# Side-chain preferences of a nanobody at the surface of chorismate mutase

The target was chorismate mutase, the enzyme that converts chorismate to prephenate. The site lay across helices and adjoining loops, where hydrophobic side chains alternated with polar and charged ones.

Target sequence: MPDDIGVISMVTKAVRGAIKVEDNRAMLIQEASIRLMKELITRNSIAEMDVVSIIFSITKDLTRLNPATSLRSIGFHEIPLFCVQEAFIEGQHSRIIRVLLTFNADEEKTPQPVYLNGAEILRPDLTA

Starting nanobody sequence: QVQLQESGGGLVQAGGSLRLSCAASGSISNALALDWDRQAPGKQRELVATIYKNGDTSYADSVKGRFTISRDNAKNTVYLQMNSLKPEDTAVYYCNAFEKDPGGRFRTYWGQGTQVTVSS

In silico complex, binder last:
Amino acid sequence: MPDDIGVISMVTKAVRGAIKVEDNRAMLIQEASIRLMKELITRNSIAEMDVVSIIFSITKDLTRLNPATSLRSIGFHEIPLFCVQEAFIEGQHSRIIRVLLTFNADEEKTPQPVYLNGAEILRPDLTA
Amino acid sequence: QVQLQESGGGLVQAGGSLRLSCAASGSISNALALDWDRQAPGKQRELVATIYKNGDTSYADSVKGRFTISRDNAKNTVYLQMNSLKPEDTAVYYCNAFEKDPGGRFRTYWGQGTQVTVSS
Repeated sequence: MPDDIGVISMVTKAVRGAIKVEDNRAMLIQEASIRLMKELITRNSIAEMDVVSIIFSITKDLTRLNPATSLRSIGFHEIPLFCVQEAFIEGQHSRIIRVLLTFNADEEKTPQPVYLNGAEILRPDLTA
Repeated sequence: QVQLQESGGGLVQAGGSLRLSCAASGSISNALALDWDRQAPGKQRELVATIYKNGDTSYADSVKGRFTISRDNAKNTVYLQMNSLKPEDTAVYYCNAFEKDPGGRFRTYWGQGTQVTVSS
């Protein structure tokens, strides 16, 4: 049922995720980006029309492809996509794609974060 | 609601070939990505090959040059041609579709898997 004041029944939520990329190669960055996004969307039952924005960050050792370009190339045309370089901090984990997905959802929705392929070490509290 | 069914697995000697098929109960022409994954006993599921909506393909390093993914949209089928098979290729192979349905929802579908066993 459409609701012309849907802000009251829908609220803005955010969910985070990350994936470690095996090597700095365009094909692997594309695979990782799409897998991470697929898992976030599926686990949270997100519809395209409810997505407000997707912001990626990549560590500076990932240089061969932009994750946002990866998503646009397969059909993510209607969603605002942005990618930044993660600030370099000595001792940080290498070859990480992070994402912040902002979306509208039912107030009762509990966003489900996704950490894949070794990125689980970023949130040991979620995987312990 | 799309259902996926793999077939074509079996026992094969090292160096042999198999062709896996994944038949979909509905159209796959709108799938953003179609994957083959595999899972060997005691190991995590790993991505083997992907074909994207734009036609690009990608492969795990362990299978590159030996495996070929393809799709036939008219038959709603995804294929994995596996050549020069090695014992390390022994696993259950799953197909997966990631799509946007007509209502704008993203959906992921998994098949039930087909066993591939490569004897030395």

Residues are numbered sequentially along each chain, without an antibody numbering scheme. All structures and outcomes reflect a computational view of the interface, and none was measured. Each trial mutated the nanobody and was compared with the parent sequence, the best design up to that point.

At the outset, the nanobody's CDR2 lay against target M27, Q30, E31, I34, S73 and I74, while CDR3 reached target K38, I41, T42, A47, E48 and F76. Binder D35, D61 and K100 formed salt bridges with target K38, R25 and E48, respectively.

## CDR2 and the target helices

The first trial, S58Y, replaced a CDR2 serine that rested on target M27 and E31. Predicted binding strength was far higher than for the starting sequence, and the variant became the parent. Y58 packed against E31 but no longer M27, and binder N54 gained packing on target S73. The ring probably covered E31 more fully than serine could.

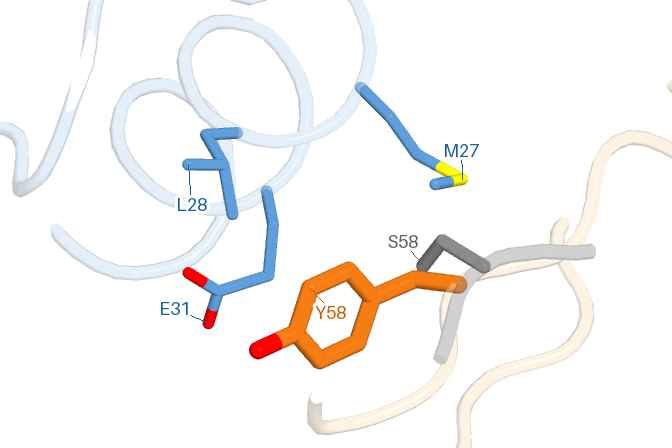
S58Y beside target M27, L28 and E31, with the old side chain gray, the new one orange and target residues blue. Throughout, dashed lines are the polar contacts of just the one model drawn; the text counts only contacts that most of the models share.

The next trial combined Y52N, K53I and Y58N. Binder Y52 had lain across target Q30, I34 and I74, K53 had grazed I74, and Y58 had covered E31. The variant was predicted to bind far less strongly than the parent sequence. Although I53 packed on I74 and N58 still met E31, N52 scarcely reached the tyrosine's partners, and binder N54 lost its side-chain contacts with S73. Removing two aromatic rings plausibly outweighed any gain.

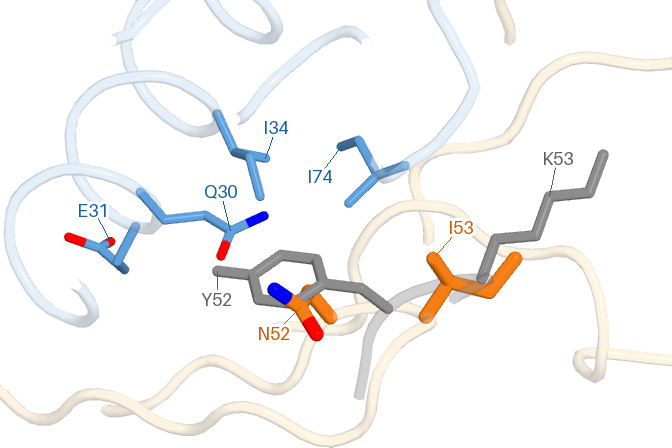
Y52N and K53I near target Q30, E31, I34 and I74.

N54D placed a charge on a residue that packed against target S73 and hydrogen-bonded to both its side chain and its backbone. In the model, the variant associated less readily than the parent. D54 kept the other contacts but lost the backbone bond, perhaps because aspartate lacks asparagine's side-chain hydrogen-bond donor.

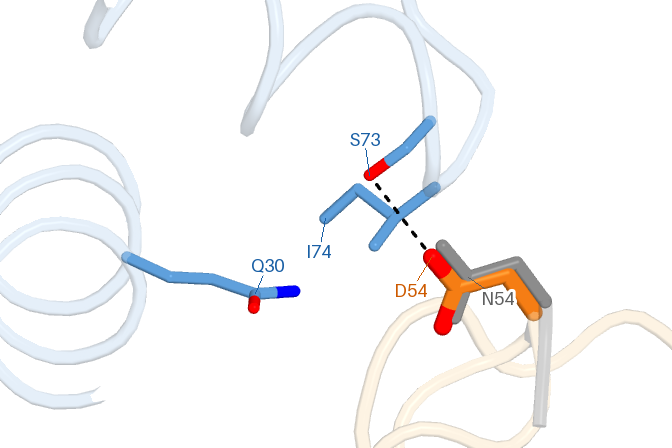
N54D with target Q30, S73 and I74.

## The surface around target I74 and K38

Y52D, N54H and F98T together altered the tyrosine on target Q30, I34 and I74, the asparagine on S73, and a CDR3 phenylalanine on K38. This variant was expected to bind far less tightly than the parent. It could not be placed reliably on the target, so new contacts were unknown, although a carboxylate would seem ill suited to the isoleucines beneath Y52.

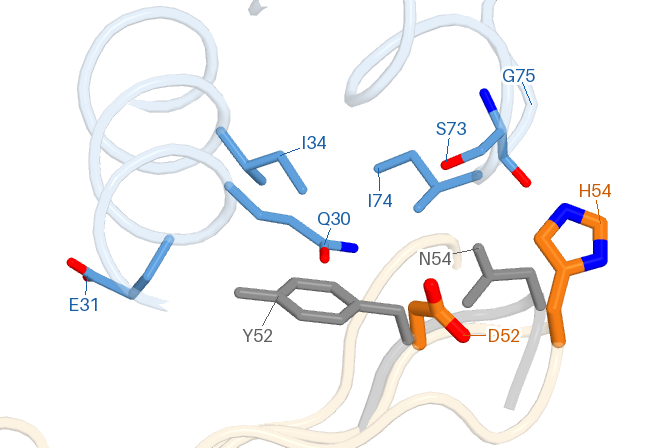
Y52D and N54H, laid onto the earlier design's pose, near target Q30, I34, S73 and I74.

Another trial joined N54Y, F98D and R105L, at residues that had bonded to target S73, packed on K38 and brushed A47, respectively. Computed binding strength fell below that of the parent. The nanobody adopted a different pose, with D98 against target R25 and M27 and salt-bridged to R25. Y54 only skimmed Q30 and S73, and L105 had no stable partner. The new ion pair apparently did not compensate for the original arrangement.

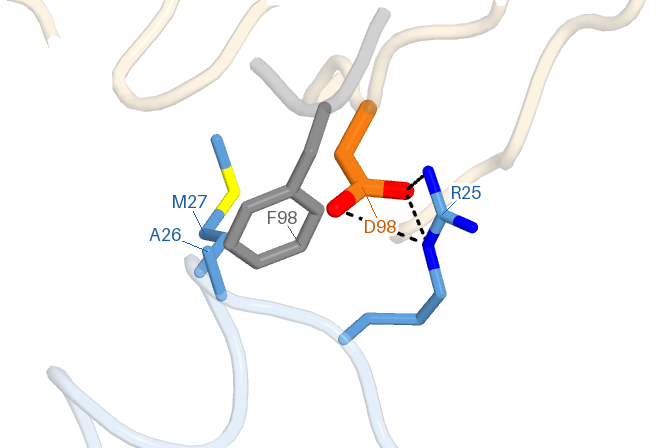
F98D near target R25, A26 and M27, with the old binder laid onto the new pose.

F98L alone exchanged the ring on target K38 for a smaller, branched side chain. The variant was predicted to bind much less strongly than the parent, and no dependable pose emerged. In this background, the ring may have helped to seat CDR3.

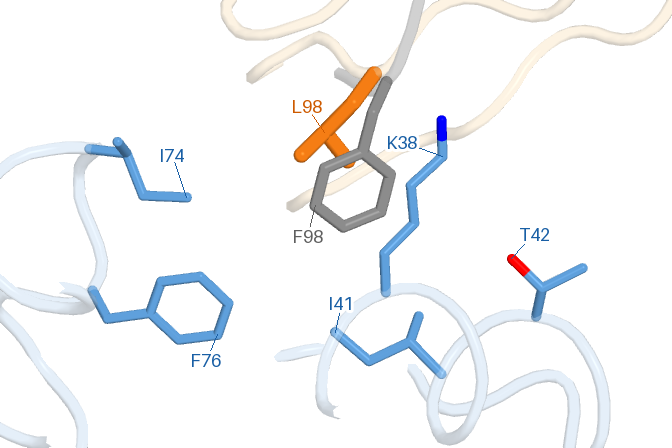
F98L among target K38, I41, T42, I74 and F76.

Y52M, D56E and G104Y changed the tyrosine over target Q30, I34 and I74, an aspartate hydrogen-bonded to Q30, and a glycine whose backbone bonded to that of E48. Modelled association was far poorer than for the parent. The nanobody's placement was again uncertain, leaving the cause unresolved among the three mutations.

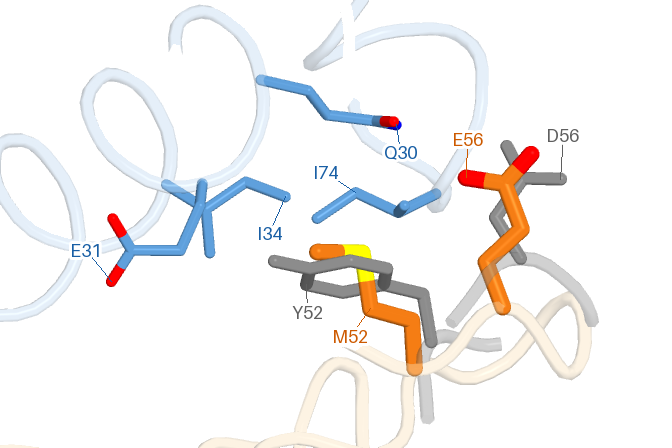
Y52M and D56E beside target Q30, E31, I34 and I74.

## The CDR3 hydrophobic contact and the flanks of CDR2

A33T, K53L and F106W were introduced together. Binder A33 had no persistent contact, K53 grazed target I74, and F106 lay on I41, A47, E48 and F76. The variant was predicted to bind more tightly than the parent, and all three mutations were carried forward. T33 hydrogen-bonded to target K38, while binder N96 lost its bond to that lysine. L53 packed on I74, and W106 added I46, V51 and I79 to the phenylalanine's partners. Fuller hydrophobic coverage was a likely contributor, though the trial did not separate the mutations.

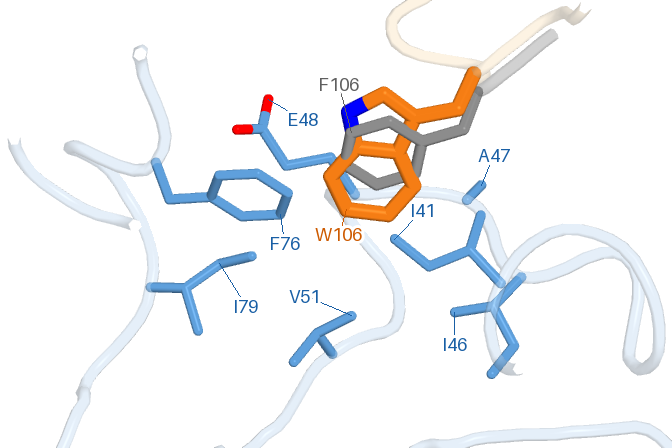
F106W among target I41, I46, A47, E48, V51, F76 and I79.

N54D was then tested in this background, where the asparagine packed on and hydrogen-bonded to target S73. Predicted binding strength was lower than for the parent. D54 barely reached S73, and binder D56 lost its bond to Q30. Repulsion between the nearby aspartates may have disturbed the loop in this setting.

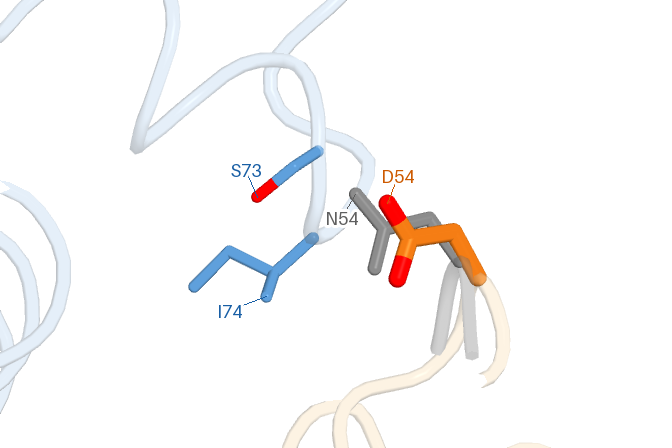
N54D beside target S73 and I74.

Y52G, Y59M and T108S removed the ring on target Q30, I34 and I74, replaced a tyrosine with no steady contact, and shortened a threonine at the edge of T42. The variant was computed to bind far less strongly than the parent. The pose shifted: G52 held no contact, M59 brushed M27 and S108 packed on T42. Despite some gains elsewhere, binder L32, L53 and N54 lost interactions with F76, I74 and S73, respectively, suggesting that Y52 had supported its neighbors.

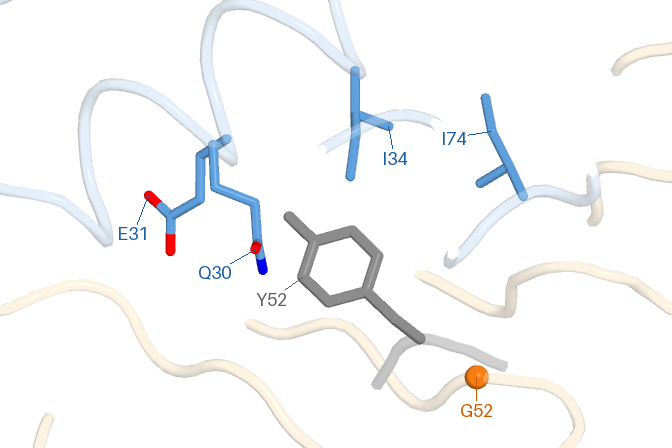
Y52G opposite target Q30, E31, I34 and I74.

D56T, Y58S and R105K affected the hydrogen bond to target Q30 and the packing on E31 and A47, respectively. In the prediction, the variant associated much less readily than the parent. K105 remained on A47, but neither T56 nor S58 held the target, and binder N54 lost its contacts with S73. Restoring the serine probably contributed, since the opposite change alone had been strongly favored.

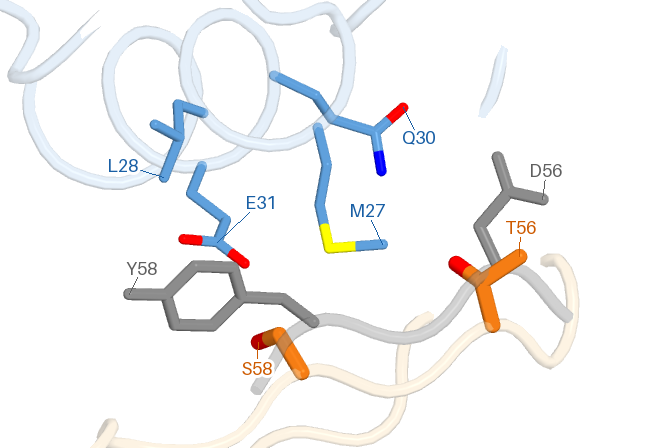
Y58S and D56T near target M27, L28, Q30 and E31.

T57W enlarged a residue that only brushed target M27. The variant was expected to bind about as tightly as the parent, which was retained. W57 was equally peripheral, so its extra bulk apparently found little to cover.

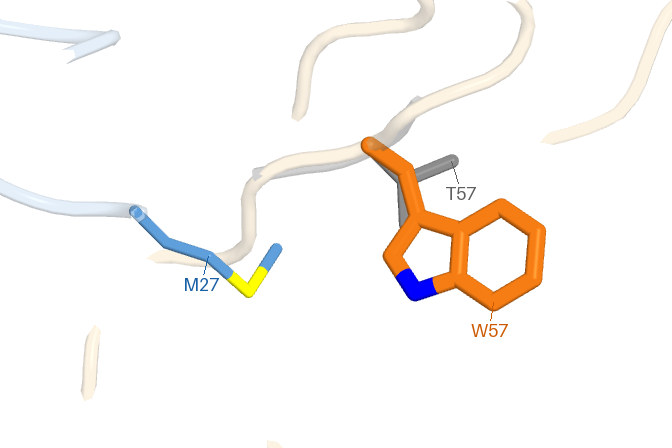
T57W near target M27.

W106M replaced the tryptophan spanning target I41, I46, A47, E48, V51, F76 and I79. Modelled binding strength was lower than for the parent. Methionine lost I46, V51 and I79, and binder D56 released Q30, although N54 and R105 gained bonds to the target backbone. This single mutation suggested that the pocket rewarded a broad ring over a slender hydrophobic chain.

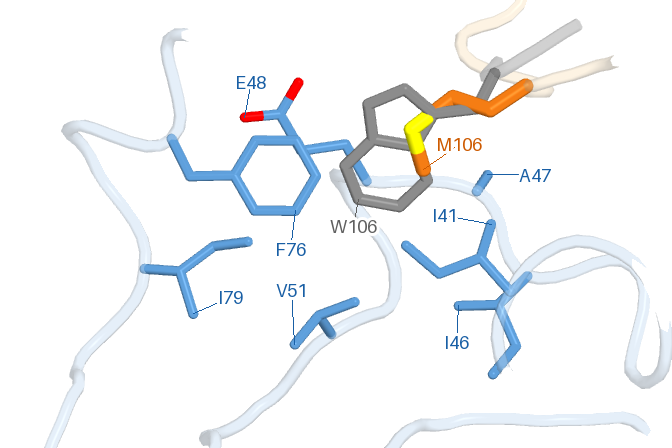
W106M among target I41, I46, A47, E48, V51, F76 and I79.

## The rim of the interface and the loop around target E48

L32M, L53F and D56S altered a leucine on target I74 and F76, another on I74, and the aspartate bonded to Q30. The variant was predicted to bind about as strongly as the parent and was not adopted. The replacements preserved these contacts and M32 added G75, while binder F98 lost a contact with I41. Each seemed able to fill its predecessor's role.

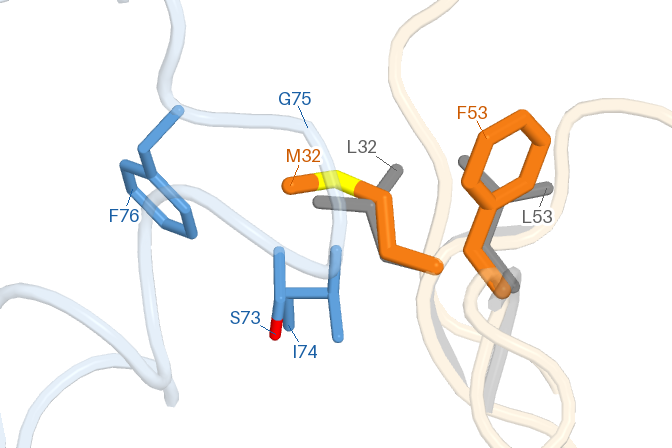
L32M and L53F beside target S73, I74, G75 and F76.

K100R exchanged a lysine that packed on and formed a salt bridge with target E48. Computed association matched that of the parent, which stayed in place. Arginine kept both interactions, suggesting that either long, positive side chain sufficed.

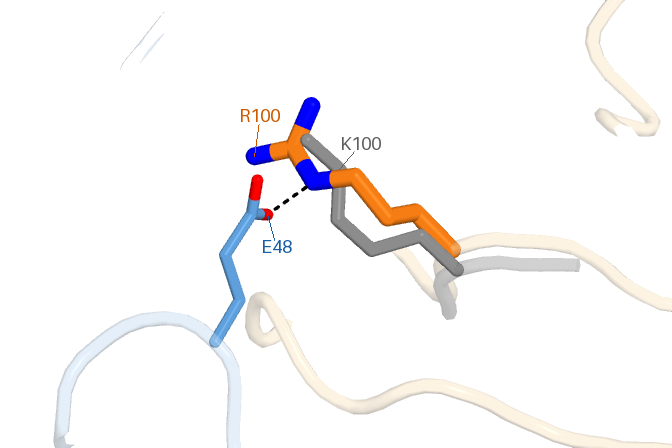
K100R facing target E48.

T57E, G104T and R105S changed residues that grazed target M27, bonded to the E48 backbone and packed on A47, respectively. The variant was expected to bind about as tightly as the parent and was set aside. E57 remained marginal, T104 kept the backbone bond, and S105 only skimmed A47. The bond at position 104 evidently did not require glycine.

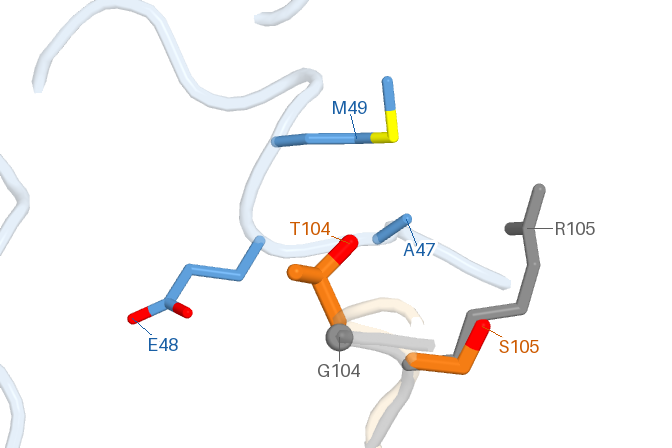
G104T and R105S near target A47, E48 and M49.

N54D, F98L and R105V were combined at residues contacting target S73, K38 and I41, and A47, respectively. Predicted binding strength exceeded that of the parent, and the variant took its place. D54 packed on and hydrogen-bonded to S73, and the backbones of both D54 and L53 bonded to that serine's backbone. L98 kept only K38, while V105 packed on S45 and A47. Binder Y52 gained S73 and N96 regained K38, whereas L32 lost F76 and D56 lost Q30. N54D and F98L had each been disfavored alone, the latter in an earlier background, so the gain probably depended on context. R105V was never isolated and could not be given sole credit.

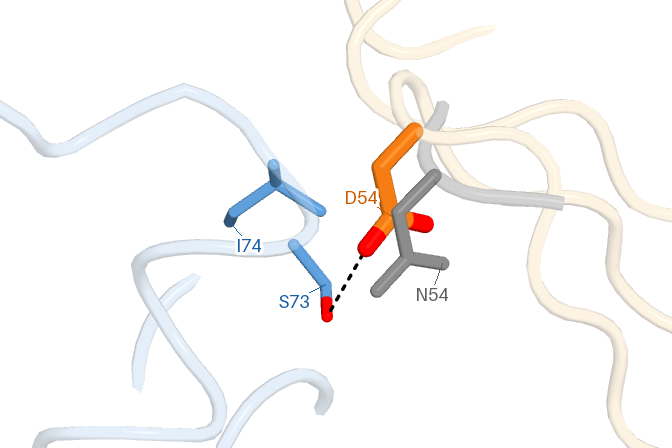
N54D against target S73 and I74.

L32N, K100G and G104R replaced the leucine on target I74, the lysine paired with E48, and the glycine bonded to the E48 backbone. The variant was predicted to bind far less strongly than the parent and yielded no trustworthy pose. Losing a hydrophobic contact and a salt bridge together was a plausible cause, though the arginine might also have interfered.

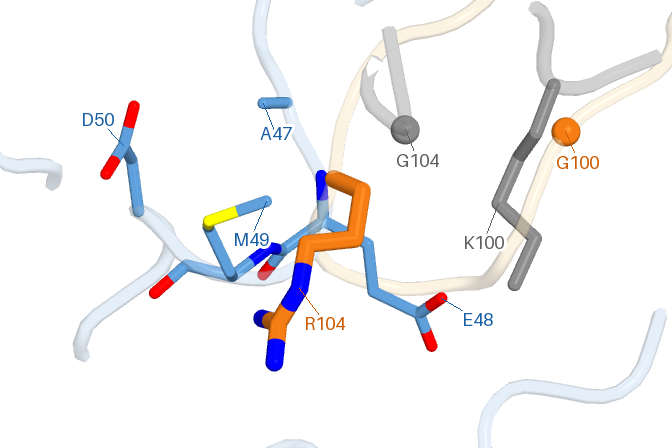
G104R and K100G, laid onto the earlier design's pose, near target A47, E48, M49 and D50.

## The resulting interface

The best design carried A33T, K53L, N54D, S58Y, F98L, R105V and F106W. It was predicted to bind far better than the starting nanobody, with a confidently modelled interface.

Final nanobody sequence: QVQLQESGGGLVQAGGSLRLSCAASGSISNALTLDWDRQAPGKQRELVATIYLDGDTYYADSVKGRFTISRDNAKNTVYLQMNSLKPEDTAVYYCNALEKDPGGVWRTYWGQGTQVTVSS

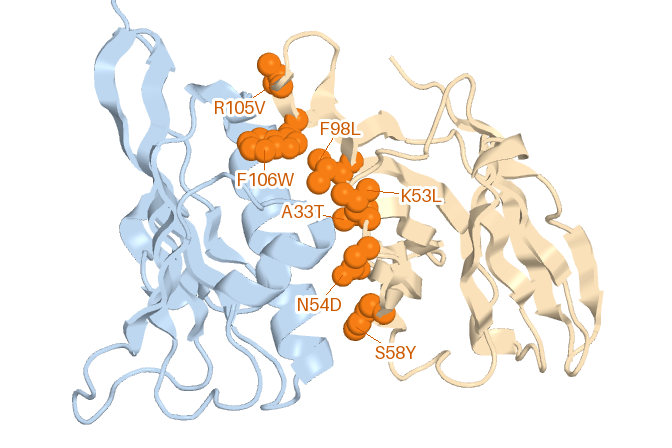
The final complex, with the target pale blue, the binder pale orange and side chains differing from the start shown as orange spheres.

The predictions favored large aromatic side chains at three binder positions: Y58 against target E31, W106 in the pocket lined by I41, I46, V51, F76 and I79, and Y52 across Q30, I34 and I74. Single mutations supported the first two. Every variant lacking Y52 fared far worse, but each carried other mutations too.

Around these rings, the favored designs placed hydrophobic residues at binder positions 32 and 53 against target I74, and maintained hydrogen bonds from CDR2 to S73 and from position 104 to the E48 backbone. Lysine or arginine at position 100 suited target E48, while the salt bridges from binder D35 to K38 and D61 to R25 persisted untested. Position 57 tolerated bulk or charge without benefit.

The predictions argued against shrinking the three aromatic residues, and against adopting D54 or L98 individually, since these were favored only together and alongside V105.